# A minibinder on the strands of a DUF5675 domain

The binder covers a surface of the target, a DUF5675 domain-containing protein, that is built mostly from β-strands, with a few loop residues alongside. Aromatic and aliphatic side chains lie there among polar groups. The 63-residue binder meets them with its N-terminal loop and two helices.

Target sequence: MKTVQIYRTWHDKSEPTSKQTLGFMTVQDEFGRPLFAGICMERGWVDNKKMVSCIPVGLYEIRLEKSPRFNRLLWEVYGVENRSECKFHAANYWFQLNGCIAPGQLLKDINKDGYYDVTNSRNTLNNFHAAMGNDTRAILHISNK

Starting binder: MSDGEPPTKEDIEVMNLIAELQQLAAENGDVVPSMKRTLEMFDSGELTLAELQEMVAEAKAKQ

Predicted starting complex, target first:
């Protein structure tokens, strides 16, 4: 089973709300060989609160599921305490996320709002899907620096 | 998680370079340290920004 790793390097701690989390994202095959690397962006950590927080660190199963919202197959995170609909999907800006994970190529302040964004999220998401191949289940490991 | 000052522009540049290096290495079939290990080397001073930039430039030249 392939492993997806997210290594979070920074959480926004600004008040009144933590807005974003930045990190690295990789895919490794069953032999530990790297298949994909990129940047990822999530919401800030707010105690796993629904609709506002990134999900907790730990190990999860992820499954490839049809998303009616995005009209495509997307990888969904399973087993998150008190959460549902946590997926990998394309987004360039932190405010487009609620508990989902946005892959990207580069960190940049695109809209000049003082927060970092990710570039080329759709292409990077497609590269992530390609790295997963024909698999429909995998392990996700999320850790903090 | 309470350890983070906001990332500096250099921190962001380093993150972008590390991610790019790993992707280029995978495409080229090269073996490089993991992104976690590379960031640790940078934070410890074992790897400089200039060295990281050279590694990325060399990886691009192989494509």
């Amino acid at each position: 089973m392939k492993t997806v790793q997210i290594y979070r390097t920074w959480h926004d701690k600004s008040e009144p709300t933590s807005k974003q989390t930045l990190g690295f994202m990789t895919v490794q095959d069953e032999f530990g060989r790297p298949l994909f690397a990129g940047i990822c962006m999530e919401r800030g950590w707010v105690d796993n609160k629904k609709m506002v927080s990134c999900i907790p660190v730990g190990l999860y199963e992820i499954r490839l599921e049809k998303s009616p919202r995005f009209n495509r197959l997307l990888w969904e995170v399973y087993g998150v305490e008190n959460r549902s609909e946590c997926k990998f999907h394309a987004a360039n800006y932190w405010f487009q996320l609620n508990g989902c994970i946005a892959p990207g190529q580069l960190l940049k302040d695109i809209n000049k709002d003082g927060y970092y964004d990710v570039t080329n999220s759709r292409n990077t998401l497609n590269n992530f899907h390609a790295a997963m191949g024909n698999d429909t289940r995998a392990i996700l490991h999320i850790s903090n620096k | 998680m309470s350890d983070g000052e906001p990332p500096t522009k250099e921190d962001i540049e380093v993150m972008n370079l590390i991610a790019e290096l790993q992707q280029l290495a995978a495409e080229n079939g090269d073996v490089v340290p993991s992104m976690k290990r590379t960031l640790e080397m940078f934070d410890s001073g074992e790897l400089t920004l200039a060295e990281l930039q050279e590694m990325v430039a060399e990886a691009k030249a192989k494509q």

All structures and outcomes here are computed predictions, and none has been measured in the laboratory. Each variant is made from, and compared with, the best design so far, called the reference. Mutations always refer to the binder.

## Helix 1 and the N-terminal loop

With M15→D, predicted affinity falls. In the starting binder, M15 reaches from helix 1 to target T9, L22, G23, F24 and L107. Aspartate hydrogen-bonds to target T9 and still touches F24, but loses the rest. A short, charged side chain is probably a poor match for this largely nonpolar patch, and methionine stays.

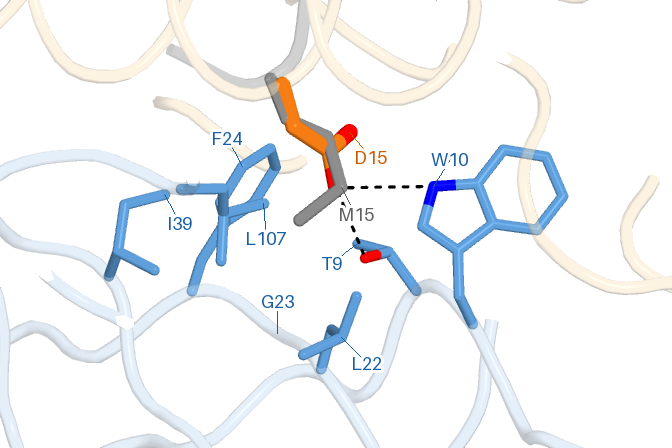
M15→D near target T9, L22, G23, F24 and L107, with the old side chain gray, the new one orange and target residues blue. Dashes in these pictures mark polar contacts in a single prediction; the text follows the consensus of the predictions, so the two can differ.

N16→I ranks about level with the reference and is not kept. Asparagine lies against target L106 and L107 and hydrogen-bonds to the L107 backbone, whereas isoleucine touches only L106. Meanwhile binder Q22 gains contact with target P34, and binder L39 with target T9, which may offset the loss.

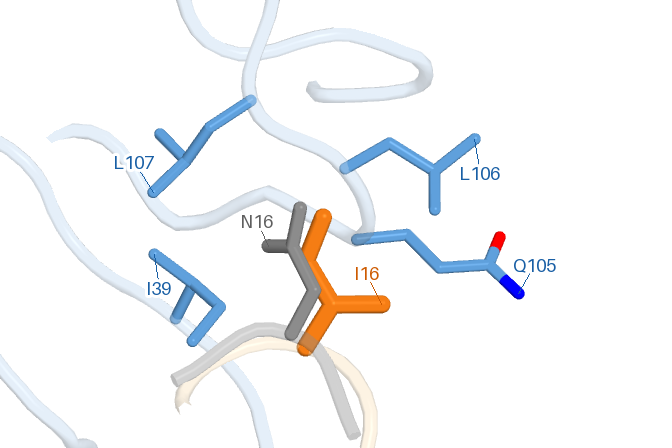
N16→I beside target I39, Q105, L106 and L107.

D3→F makes the modelled interaction stronger. The aspartate, in the N-terminal loop, has no lasting partner, but phenylalanine settles against target R8, T9, W10, H11, N144 and K145. Binder M1 also gains a backbone hydrogen bond to target K145. An aromatic ring can lie against other rings and the carbon portions of polar side chains, so it plausibly anchors the loop. This variant becomes the reference.

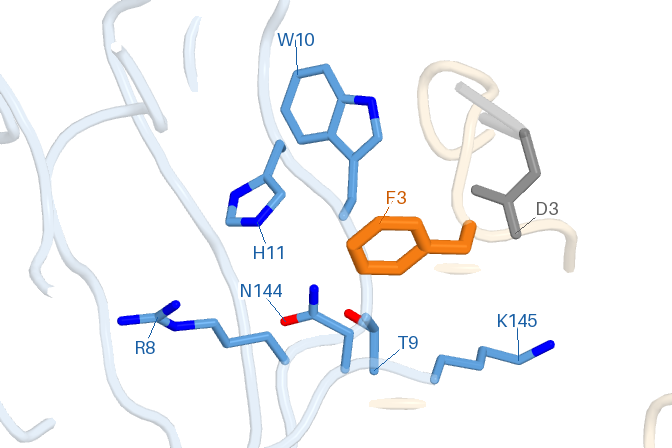
D3→F among target R8, T9, W10, H11, N144 and K145, with the old binder overlaid on the new pose.

M15→L scores far below the new reference and is dropped. Leucine retains target T9, F24 and L107, but misses G23 and I39, which methionine reaches in this model. Being hydrophobic is apparently not enough: the shorter, branched side chain may be unable to follow the path of a slender, flexible methionine.

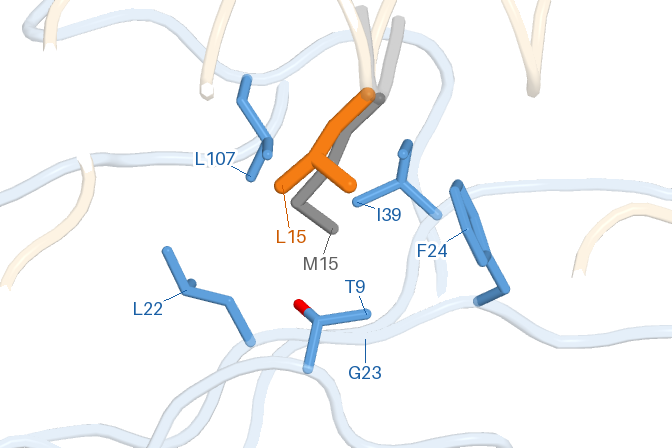
M15→L with target T9, L22, G23, F24, I39 and L107.

After G4→D, predicted affinity rises. Both residues only graze target W10, so the contacts do not explain the gain. Aspartate allows fewer backbone conformations than glycine and might steady the loop. The reference now carries D3→F/G4→D.

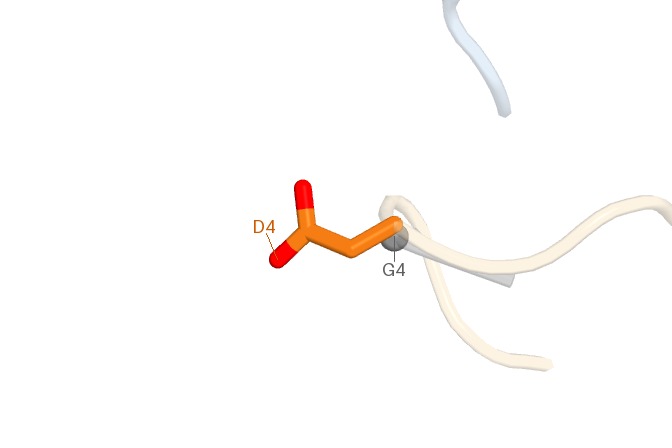
G4→D, with no target residue near enough to be drawn.

## The charged side chains of helix 2

K36→R leaves predicted affinity essentially unchanged. Both long, basic side chains rest on target Y7, and arginine adds a hydrogen bond to target S143. Such a bond may bring little when water can satisfy the same groups. Lysine is retained.

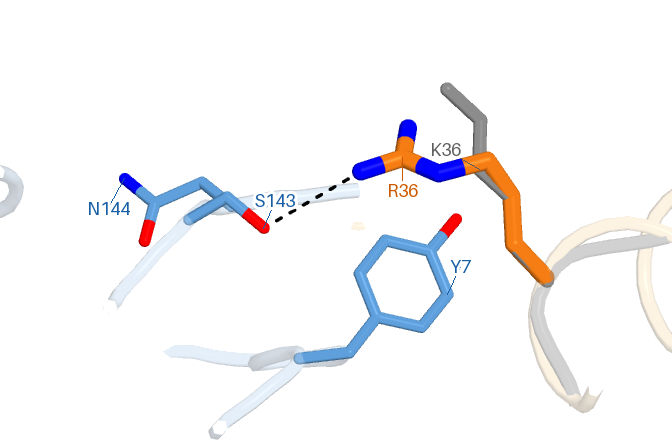
K36→R near target Y7, S143 and N144.

For D43→Y, the ranking hardly moves. Aspartate forms a salt bridge with target K145, while tyrosine finds no consistent contact. The ion pair therefore seems to contribute little, although aspartate remains in the reference.

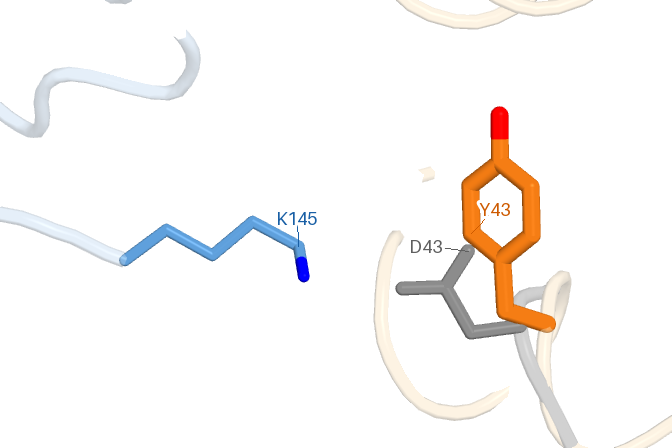
D43→Y beside target K145.

## The loop along target W10

With E5→F, the modelled interface deteriorates sharply. The backbone hydrogen bond from binder E5 to target W10 disappears, and the ring lies against target H11, D12, Q20 and Y115. Binder M1 loses target T9 and K145, and binder F3 loses target R8, although binder D11 picks up target W10. The new ring appears to draw the loop out of a more favorable arrangement, at a cost its own contacts cannot repay. Glutamate stays.

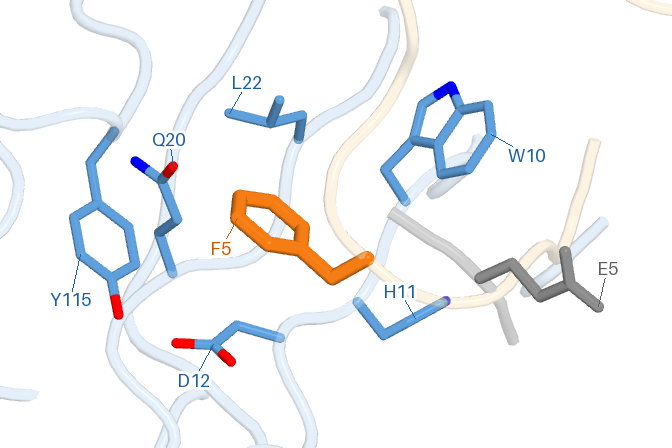
E5→F with target W10, H11, D12, Q20 and Y115.

F3→D, which restores the starting residue, ranks lower than the reference. The ring's contacts with target R8 through H11, N144 and K145 give way to a glancing touch on target K13, and binder M1 leaves target T9. This supports an anchoring role for phenylalanine even with binder D4 present, and the ring is kept.

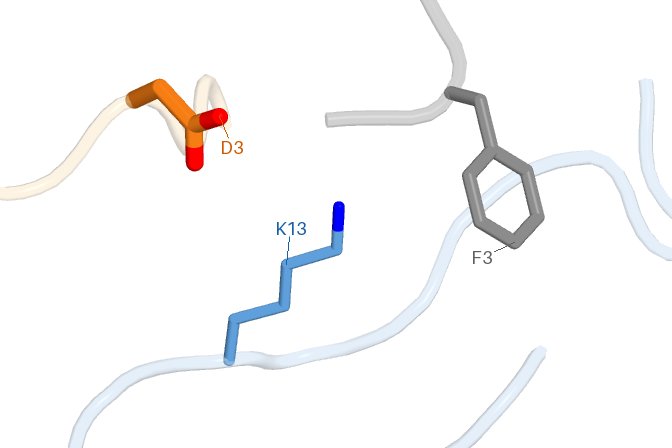
F3→D near target K13, with the old binder overlaid on the new pose.

E5→Q scores on a par with the reference and is not adopted. Glutamine removes the charge but preserves both the shape and the backbone hydrogen bond to target W10. Taken with the phenylalanine variant, this suggests that the course of the backbone matters more than charge at position 5.

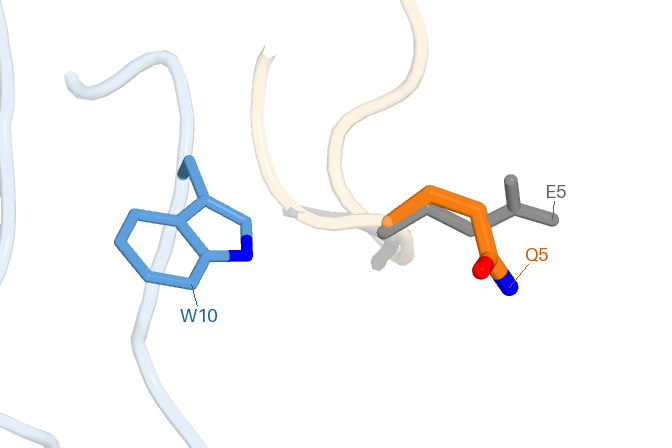
E5→Q beside target W10.

## Helix 1 over target F24 and L107

N16→W makes the modelled interaction much weaker, so asparagine stays. Tryptophan keeps target L106 but loses both the contact and the hydrogen bond with L107. New contacts appear elsewhere: backbone hydrogen bonds from binder F3 to target H11 and from binder P7 to target Y116, and binder Q22 against target P34. Isoleucine gives up the same interactions with target L107 at no clear cost, so the likelier problem is the bulk of the indole, which may shift how the helix sits.

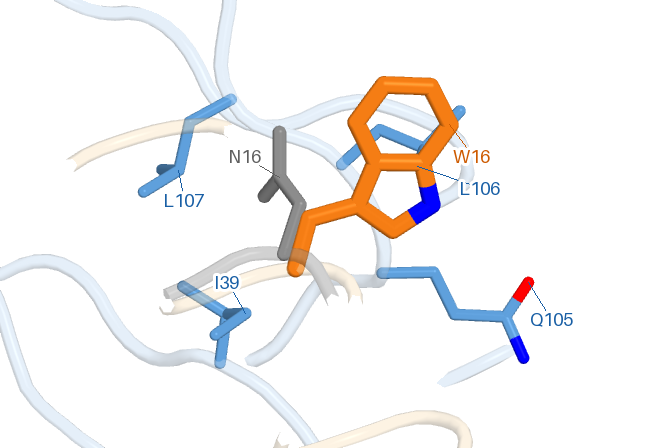
N16→W near target I39, Q105, L106 and L107.

Predicted affinity falls with I18→Y, and the mutation is discarded. Either residue touches target F24, but the surroundings change. Binder M35 leaves target A37, binder M35 and L39 meet target Y7, and binder M1 comes against target K145. The larger, more polar ring may nudge helix 2 into a less favorable position.

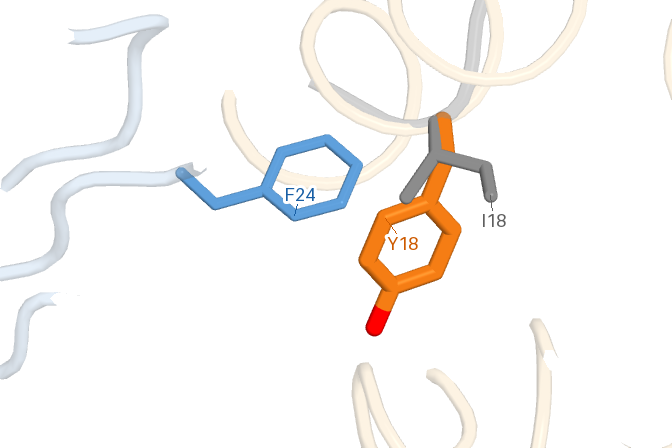
I18→Y beside target F24.

M15→A scores below the reference. Of methionine's partners, alanine reaches only target F24, probably leaving a gap. In the loop, binder F3 gains a backbone hydrogen bond with target H11 and binder D4 meets target K13, while binder P6 loses target W10. Aspartate, leucine and alanine all fall short of target G23, which points to a need for methionine's reach and shape, though lost contacts alone do not explain why leucine costs the most. Methionine is retained.

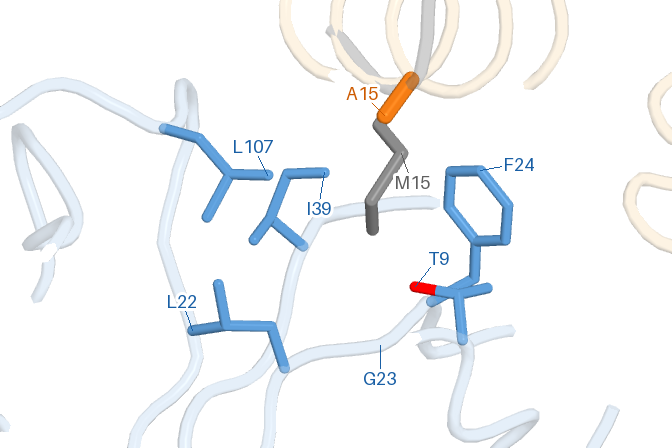
M15→A among target T9, L22, G23, F24, I39 and L107.

## Target Y7 and the stretch from P34 to A37

K36→Q makes no appreciable difference to the ranking, and lysine stays. Glutamine leans on target Y7 as lysine and arginine do. A fairly long side chain seems sufficient here, with or without a positive charge.

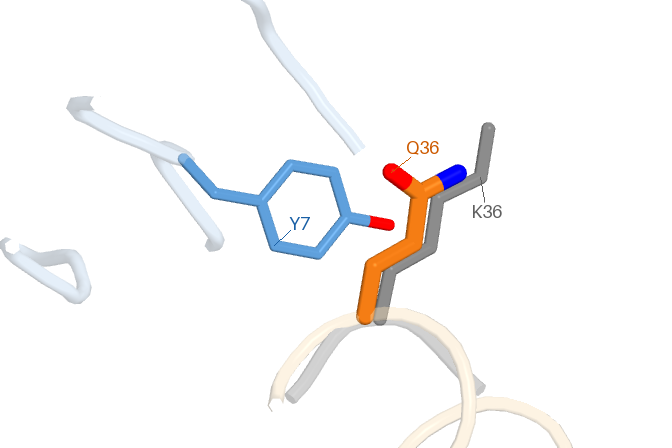
K36→Q beside target Y7.

With Q22→E, predicted affinity holds steady. Glutamine in helix 1 only brushes target A37, and glutamate sits more firmly against it. A small nonpolar side chain offers a carboxylate no charge partner, which may be why the closer contact brings nothing. The reference is unchanged.

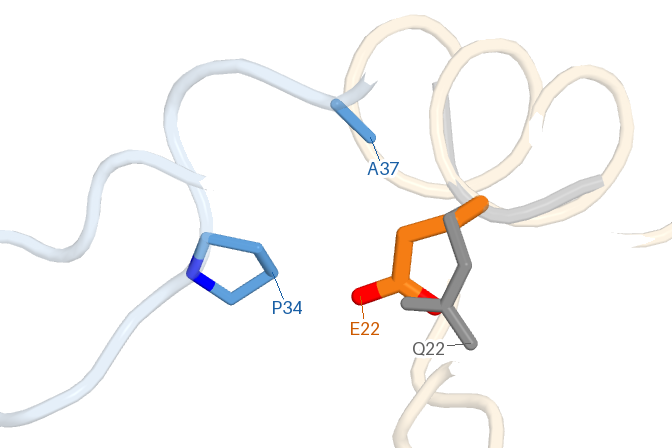
Q22→E near target P34 and A37.

The modelled interface improves with A26→I. Alanine, on helix 1, touches only target P34, whereas isoleucine extends to L35 and F36 as well. Binder Q22 also gains target P34, and binder L39 gains target F24. The larger aliphatic side chain probably covers nonpolar surface that a methyl group leaves open. This mutation joins the reference.

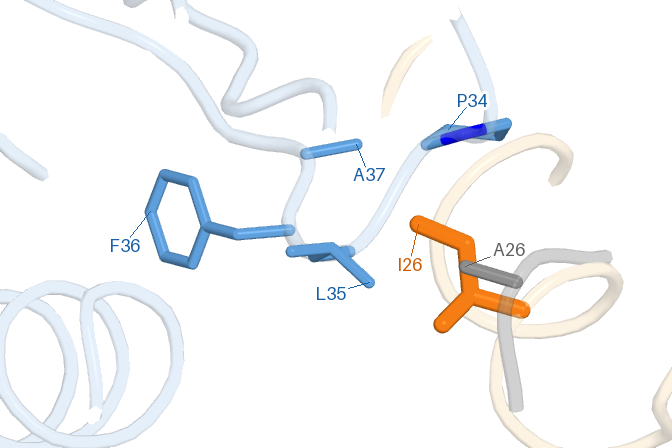
A26→I with target P34, L35, F36 and A37.

Q23→A ranks about even with that reference and is not carried forward. Glutamine hydrogen-bonds to the backbone of target A37, a residue that alanine scarcely reaches. The bond may be worth little, or alanine's preference for helices may compensate for its loss.

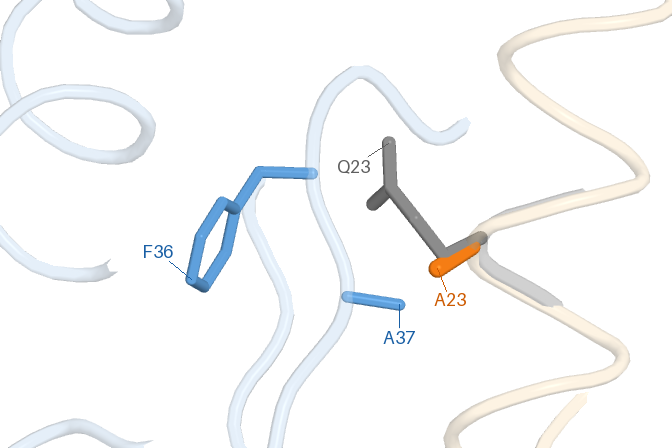
Q23→A near target F36 and A37.

## The interface as a whole

The best design carries D3→F/G4→D/A26→I. It ranks far higher than the start, and its interface is predicted with confidence. In this model binder D4 forms a salt bridge with target K13, a possible benefit that is not seen in the G4→D comparison itself.

Best design: MSFDEPPTKEDIEVMNLIAELQQLAIENGDVVPSMKRTLEMFDSGELTLAELQEMVAEAKAKQ

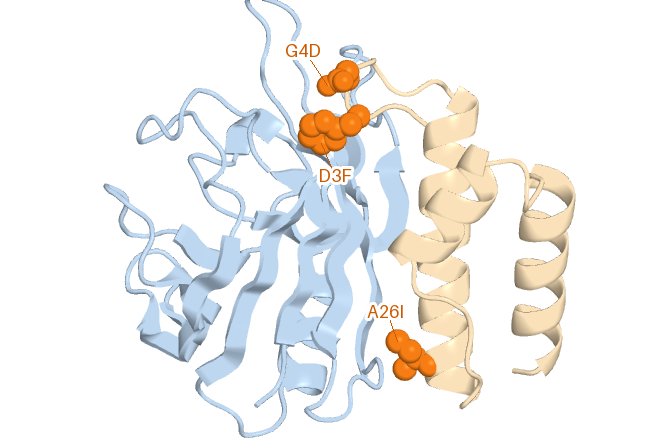
The whole complex, with the target pale blue, the binder pale orange and the side chains of D3→F/G4→D/A26→I as orange spheres.

The predictions favor a binder with well-fitted nonpolar side chains spread along the site. Position 15 calls for methionine, reaching across target T9, G23, F24, I39 and L107. Position 3 favors phenylalanine against target R8 through H11 and the target's C-terminus, and position 26 favors isoleucine over alanine against target P34, L35 and F36. In the loop, aspartate is preferred to glycine at position 4, and either glutamate or glutamine at position 5 preserves the backbone hydrogen bond to target W10.

The models tolerate the substitutions tried at binder positions 22, 23, 36 and 43, where individual polar contacts appear to count for little. They argue against shortening, branching or charging the side chain at position 15, and against placing large aromatic rings at positions 5, 16 and 18, even when new contacts come with them.